The target is Immunity protein 44 from Alphaproteobacteria.

Target sequence: MDIFFTSVGHGKLGRQLNEIYMPMNRVLKDRLGERDYGPGLKKWFLLFGMLPADFDGHDAPERVQFKRKEKVFDLRLHLSNEAFRQADEAGRKALVVDCMLRSLDLIEAKKIPDFDIQALKADVEAIARAEGWVT

Starting minibinder sequence: DDDDDKKKIKKIAKKFDKFTKKLEKEIPKLSSEQVVEKFYSFVSKLFFRPSSKLLEVLQNIAQIRFDKIMDAYLAKQ

Modelled complex:
Amino acid sequence: MDIFFTSVGHGKLGRQLNEIYMPMNRVLKDRLGERDYGPGLKKWFLLFGMLPADFDGHDAPERVQFKRKEKVFDLRLHLSNEAFRQADEAGRKALVVDCMLRSLDLIEAKKIPDFDIQALKADVEAIARAEGWVT
Amino acid sequence: DDDDDKKKIKKIAKKFDKFTKKLEKEIPKLSSEQVVEKFYSFVSKLFFRPSSKLLEVLQNIAQIRFDKIMDAYLAKQ
């Protein structure tokens, strides 16, 4: 399965977000890239949207879109600038895992035929525990 | 292999340059939400297809461009 995570965040906090999720994305791609969950979904695309706090507290816009012909789930989820700024490194990883799990819940809710979302969720949760991203 | 990747990166950088120039001209007419939404929509469309080999290079380009756009927006406040 193709897994592709990206982010848009401003300045130092944006760069710090990149430093957190990019290694996590590499681990998931390495562990899950050759796994087959069925033909119903080929790509999990997740954008972590994080606005700077000086944007008068506006949350990043969210988007949930299933591209049926391409078999791609295109998600853009909010990651709180305030929560991320206040968290230590372990807390920042937990915030990213929370976005990943929320993304999987949204994929599950779409009820995609011929795709084992429960196996994908189980594998992501197991990797998160094994890597120490969550307690 | 490497030559194909270099061509893809160069093409994407040109698309970012064109997009950035256009968005910078529009900044006086846009809210913060509109600037962010336009940038997120561009990034989502652009990153929809890249291989994993290009991921980190493309993210680095996107970060530089987002910083430029947001710095220009905040300077107008």

All structures and outcomes here are computed predictions, and none has been checked by experiment.

## Round 1: D71N

The mutation D71N, in the binder's third helix, leaves predicted binding about the same. Asparagine keeps the hydrogen bond that aspartate makes to target H10, so the negative charge seems dispensable. The starting design remains the template, the best design so far, on which each round builds.

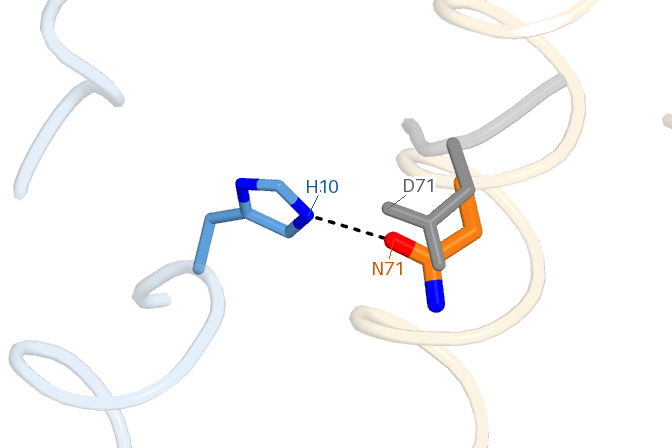
D71N beside target H10, with the old side chain in gray, the new one in orange and the target in blue. Throughout, dashed lines are the polar contacts of just the one model drawn; the description keeps to bonds found in a majority of the models.

## Round 2: Y40V and M70S

Pairing Y40V in helix 2 with M70S in helix 3 makes little difference by the score, and neither is kept. Valine retains tyrosine's contacts with target V8 and R76 while trading G49 for L47. Serine still touches target H10 but lacks methionine's reach to F55.

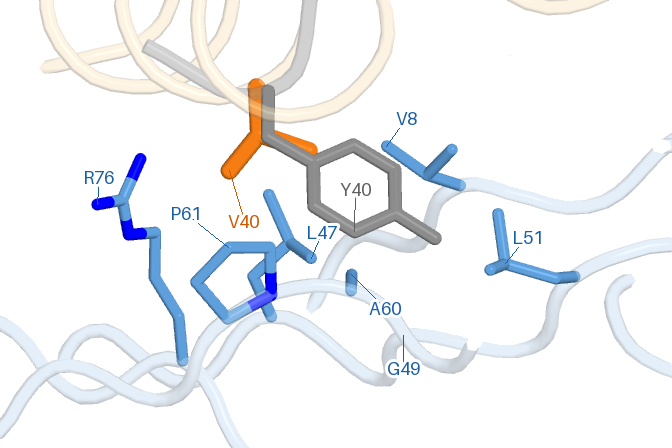
Y40V among target residues including V8, L47, G49 and R76.

## Round 3: Q63L

Q63L, in helix 3, is predicted to destabilize the complex. The glutamine rests against target R15 and hydrogen-bonds to N18 and the backbone of G9. Leucine cannot form those bonds, a plausible cause, although the mutant's placement is too uncertain to read its contacts.

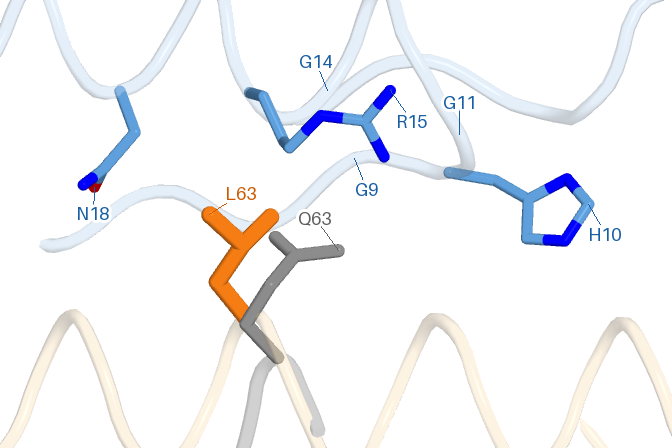
Q63L near target G9, R15 and N18.

## Round 4: F48R and D67N

With F48R in helix 2 and D67N in helix 3, the modelled interaction gets weaker. In the template, binder F48 lies against target K67, E70 and V72, while binder D67 forms a salt bridge with target R15. Adding positive charge near a lysine and removing an acid could both hurt, but no reliable arrangement emerges to show either effect.

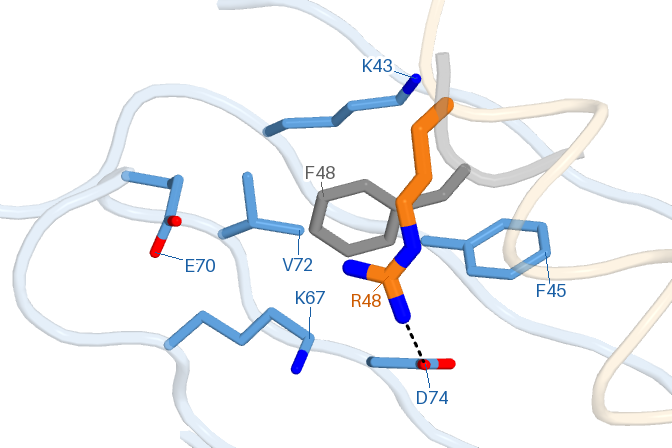
F48R with target K43, F45, K67, E70 and V72 nearby.

## Round 5: Y40A

Y40A is predicted to boost binding, and this design becomes the template. The tyrosine sits against target V8, G49 and R76, whereas alanine only grazes F45, L47 and R76. Further along the binder, S44 gains a hydrogen bond to target K67 and L46 gains a backbone one to target K43, though some packing on target F4 goes.

Removing the bulky ring may let helix 2 settle better against the target's strands. Valine brings no such benefit in round 2, perhaps because it is still too large or because M70S offsets it.

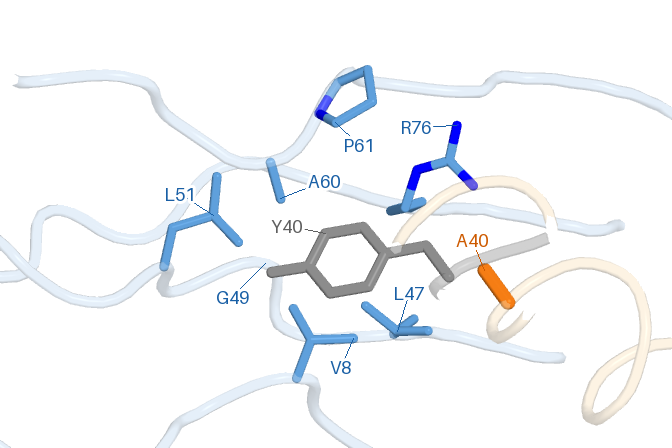
Y40A facing target V8, L47, G49 and R76.

## Round 6: P50V and L55A

Together, P50V in the loop before helix 3 and L55A within that helix are predicted to stabilize the complex greatly. Both join the template. The binder shifts, and the backbone hydrogen bond at position 50 moves from target K29 to K43. Alanine keeps leucine's contact with target F4 but gives up N25.

Binder F47 now regains target F4, binder V43 meets target L47, and binder E33 moves from target P61 to F55. A loop freed from proline and a smaller side chain may allow a better fit, but their contributions cannot be separated.

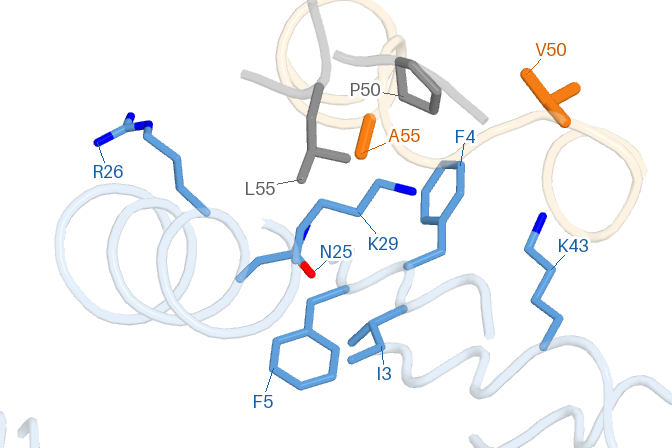
P50V and L55A near target F4, N25, K29 and K43.

## Round 7: E33Q and A62K

The combination of E33Q in helix 2 and A62K in helix 3 is far inferior by the score. Binder position 33 loses its packing against target F55. The lysine hydrogen-bonds to target S7, where alanine has no lasting contact, but backbone bonds from binder V50 and S52 to target K43 and D2 disappear.

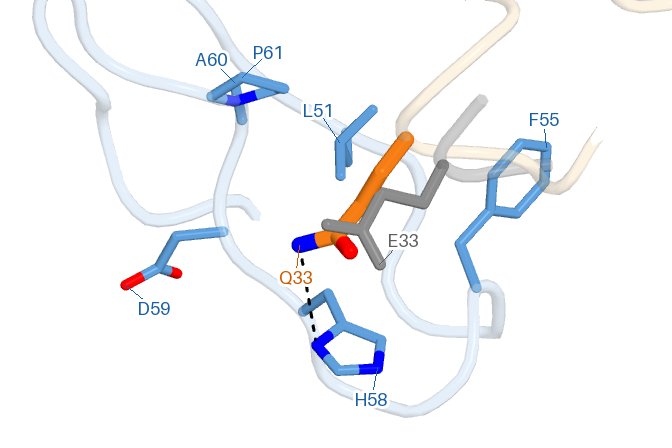
E33Q beside target F55, H58, D59 and P61.

## Round 8: A62K

On its own, A62K is predicted to diminish binding sharply. Lysine again reaches the backbone of target S7, but the binder moves and loses contacts with target F55, K43 and F45. The long side chain probably does not fit here without displacing its neighbors, and it could suffice to explain round 7.

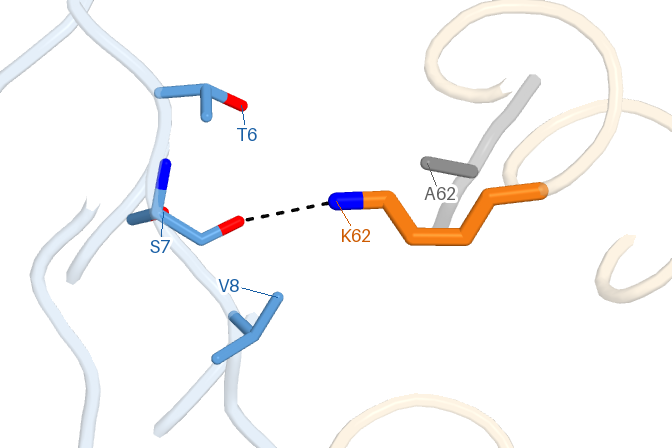
A62K next to target T6, S7 and V8.

## Round 9: E26L and S41D

E26L in helix 1 and S41D in helix 2 leave the modelled interaction about as strong as before, so the template stands. Binder position 26 makes no steady target contact in either form. The aspartate turns serine's faint contacts with target R63 and R76 into salt bridges, whose benefit may be offset by the cost of pulling charges away from water.

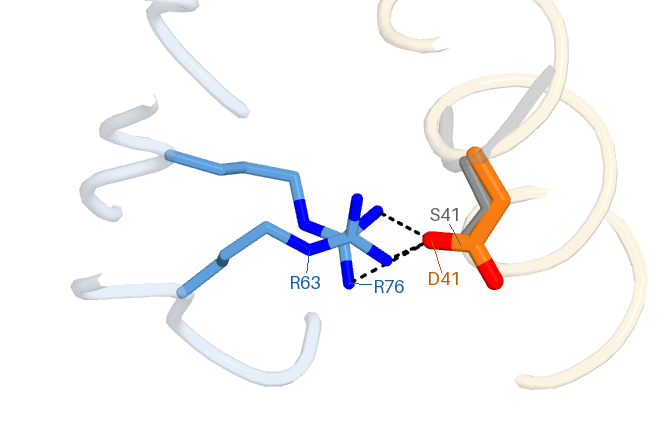
S41D with target R63 and R76.

## Round 10: F48S and A62K

Combining F48S with A62K is predicted to destabilize the complex. Serine only brushes target K43, F45 and K67, giving up the ring's broad packing, while lysine again bonds to target S7. Since A62K is harmful alone, the loss cannot be pinned on the serine.

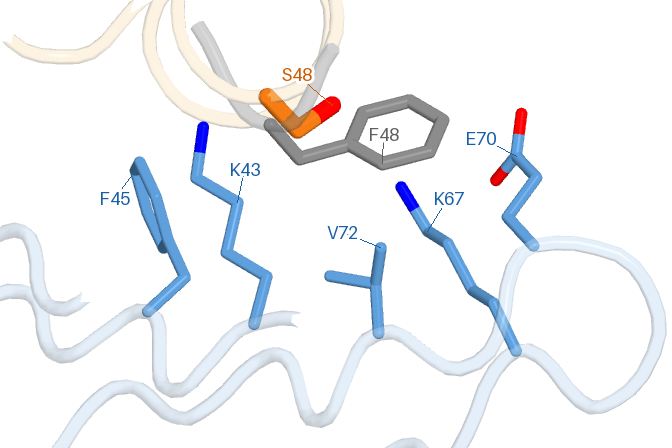
F48S among target K43, F45, K67, E70 and V72.

## Round 11: F39Y and E56M

After F39Y in helix 2 and E56M in helix 3, the modelled interaction gets much weaker. Tyrosine loses most of phenylalanine's contact with target V8. Methionine stays against target M22 but cannot replace glutamate's salt bridge to R26. Either the added hydroxyl at a nonpolar contact or the missing charge could be responsible.

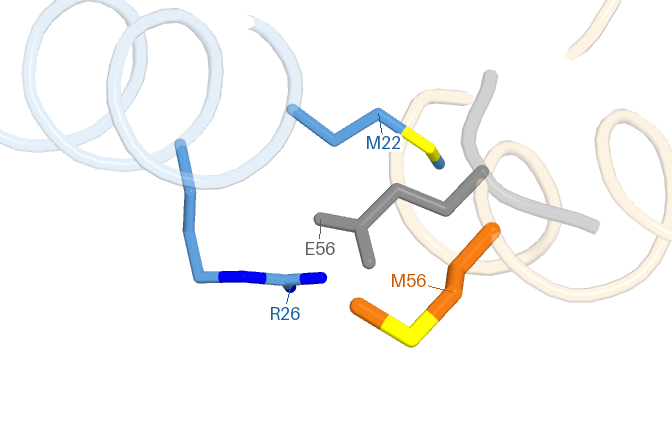
E56M beside target M22 and R26.

## Round 12: E33Q and S41D

E33Q with S41D is about level with the template by the score and is not carried forward. Glutamine lets go of target F55, and aspartate again pairs with target R63 and R76. Unless the effects cancel, neither matters much, which also points to A62K as the problem in round 7.

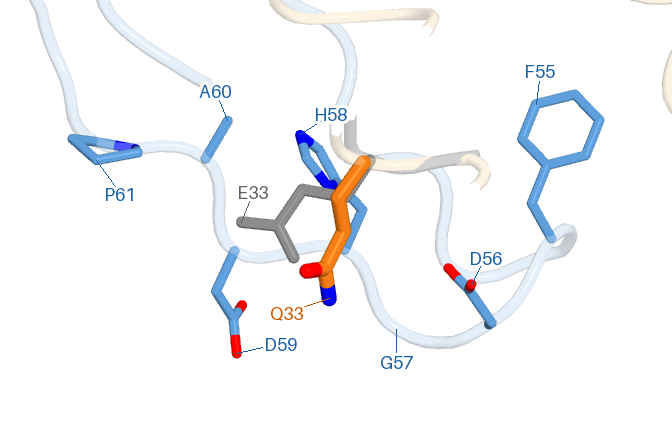
E33Q along the target stretch from F55 to P61.

## Round 13: S32A

Predicted binding holds steady with S32A in helix 2. Alanine picks up a contact with target F55 that serine lacks in the template, but this small nonpolar patch apparently adds too little, and the template is unchanged.

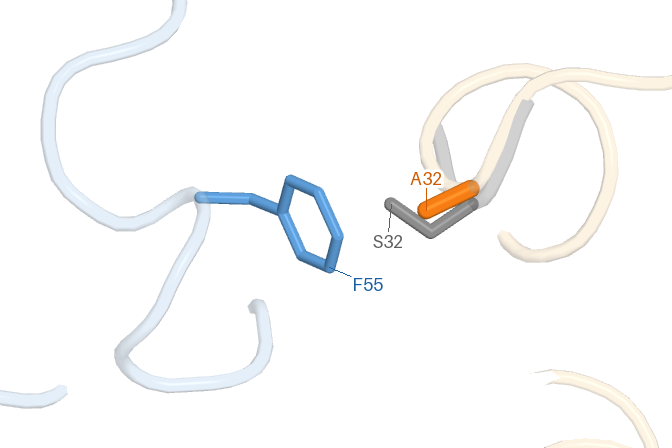
S32A next to target F55.

## Round 14: F48R and D67L

F48R and D67L together are predicted to diminish binding severely. They replace the ring lying on target F45 and V72 and the acid that engages target R15 and the G11 backbone. As in round 4, the mutant cannot be placed with confidence, and either mutation could be at fault.

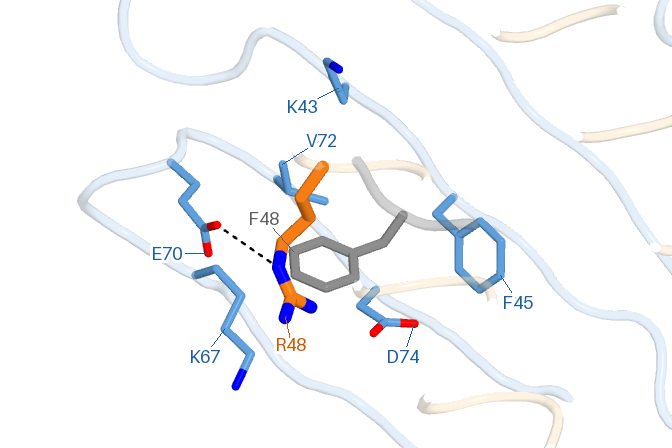
F48R near target F45, K67, E70, V72 and D74.

## Round 15: Q59F

Q59F, in helix 3, proves far inferior by the score. Glutamine hydrogen-bonds to target T6 and S7, including the S7 backbone, whereas phenylalanine simply leans on N18 and M22. Binder Q63 also loses its bond to target N18. Nonpolar packing seems a poor substitute for this polar network.

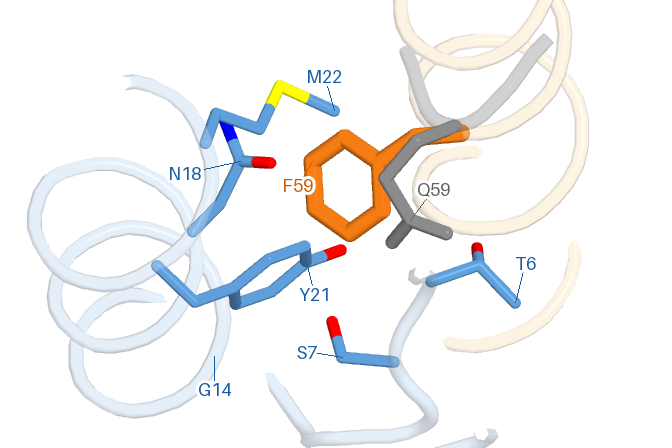
Q59F among target T6, S7, N18 and M22.

## Round 16: F48S

Alone, F48S has little effect on the predicted stability of the complex and is not adopted. Serine preserves the backbone bond to target K43 and the contact with F45, and it hydrogen-bonds to K67. The ring therefore appears replaceable, though that does not show arginine would be tolerated.

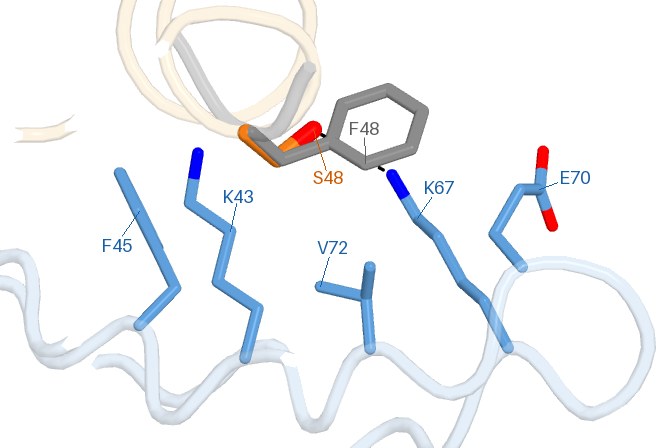
F48S with target K43, F45 and K67 around it.

## Round 17: I64D

I64D, in helix 3, roughly ties with the template by the score, so isoleucine stays. Aspartate adds a salt bridge to target R15 from a position with no steady contact before. That arginine already pairs with binder D67, which may leave little for a second acid to contribute.

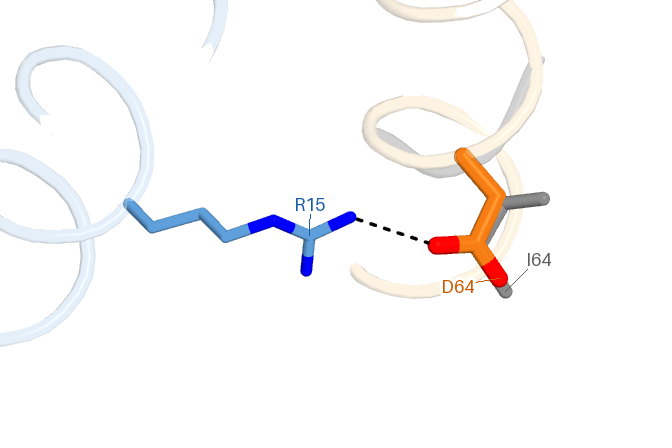
I64D beside target R15.

## Round 18: Q63I

Q63I is predicted to destabilize the complex greatly. Isoleucine touches target N18 but forfeits the hydrogen bonds to N18 and the G9 backbone. With leucine also unfavorable here, the glutamine's polar amide looks like the feature that matters.

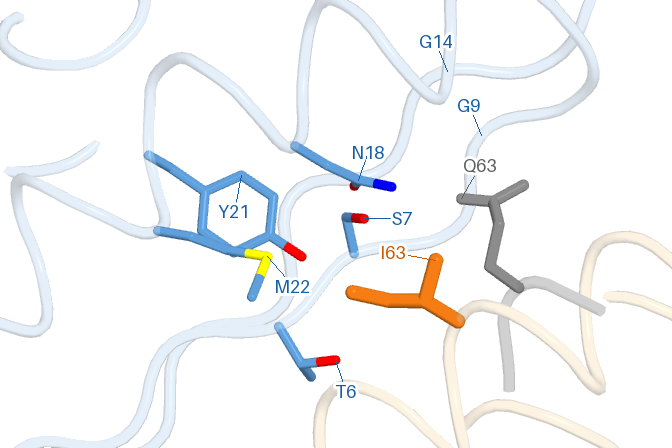
Q63I near target G9, G14 and N18.

## Round 19: L74Q

With L74Q, late in helix 3, the modelled interaction is essentially unchanged, and the template keeps its leucine. Both side chains only skim target H10, consistent with a tolerant position at the rim of the interface.

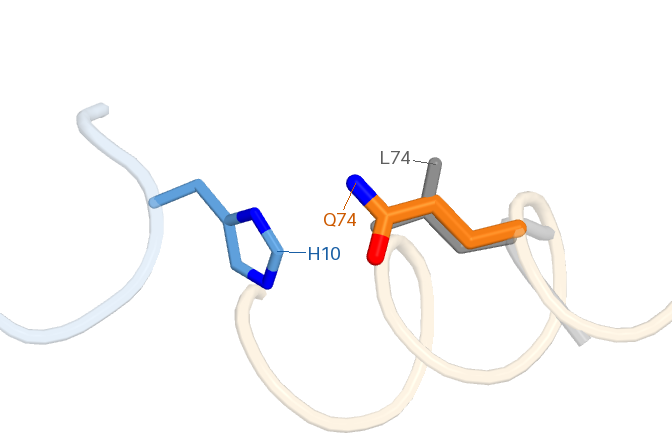
L74Q next to target H10.

## What this target wants

The best design is the template from round 6, which carries Y40A, P50V and L55A and is far superior to the start by the score.

Final sequence: DDDDDKKKIKKIAKKFDKFTKKLEKEIPKLSSEQVVEKFASFVSKLFFRVSSKLAEVLQNIAQIRFDKIMDAYLAKQ

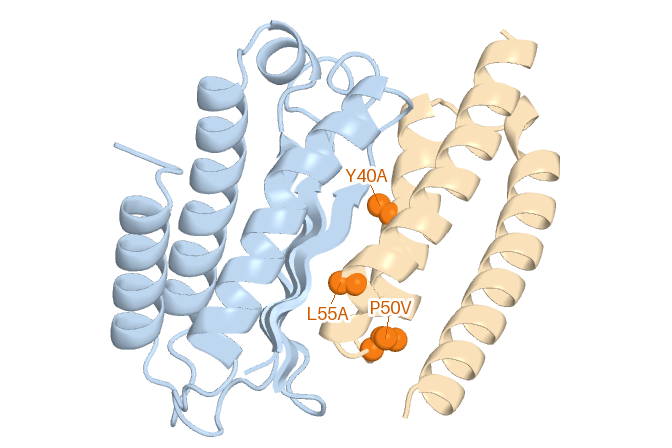
The final complex, with the target in pale blue, the binder in pale orange and the side chains changed by Y40A, P50V and L55A as orange spheres.

The predictions favor a binder that is compact where it meets the target's strands. That means alanine at binder position 40, facing target V8, L47 and R76, and the pairing of binder V50 and A55, which bond to target K43 through the backbone and touch target F4, respectively. Nonpolar binder residues F39, V43, F47 and F66 supply the surrounding packing.

Along helix 3, they favor glutamines at binder positions 59 and 63, hydrogen-bonded to target T6, S7, G9 and N18. The binder acids E56 and D67, paired with target R26 and R15, also look worth keeping, though the evidence comes only from double mutations.

The changes to avoid are hydrophobic replacements for either glutamine and lysine in place of binder A62. Binder positions 32, 48, 71 and 74 each tolerate at least one substitution, while extra salt bridges from positions 41 and 64 bring no predicted gain.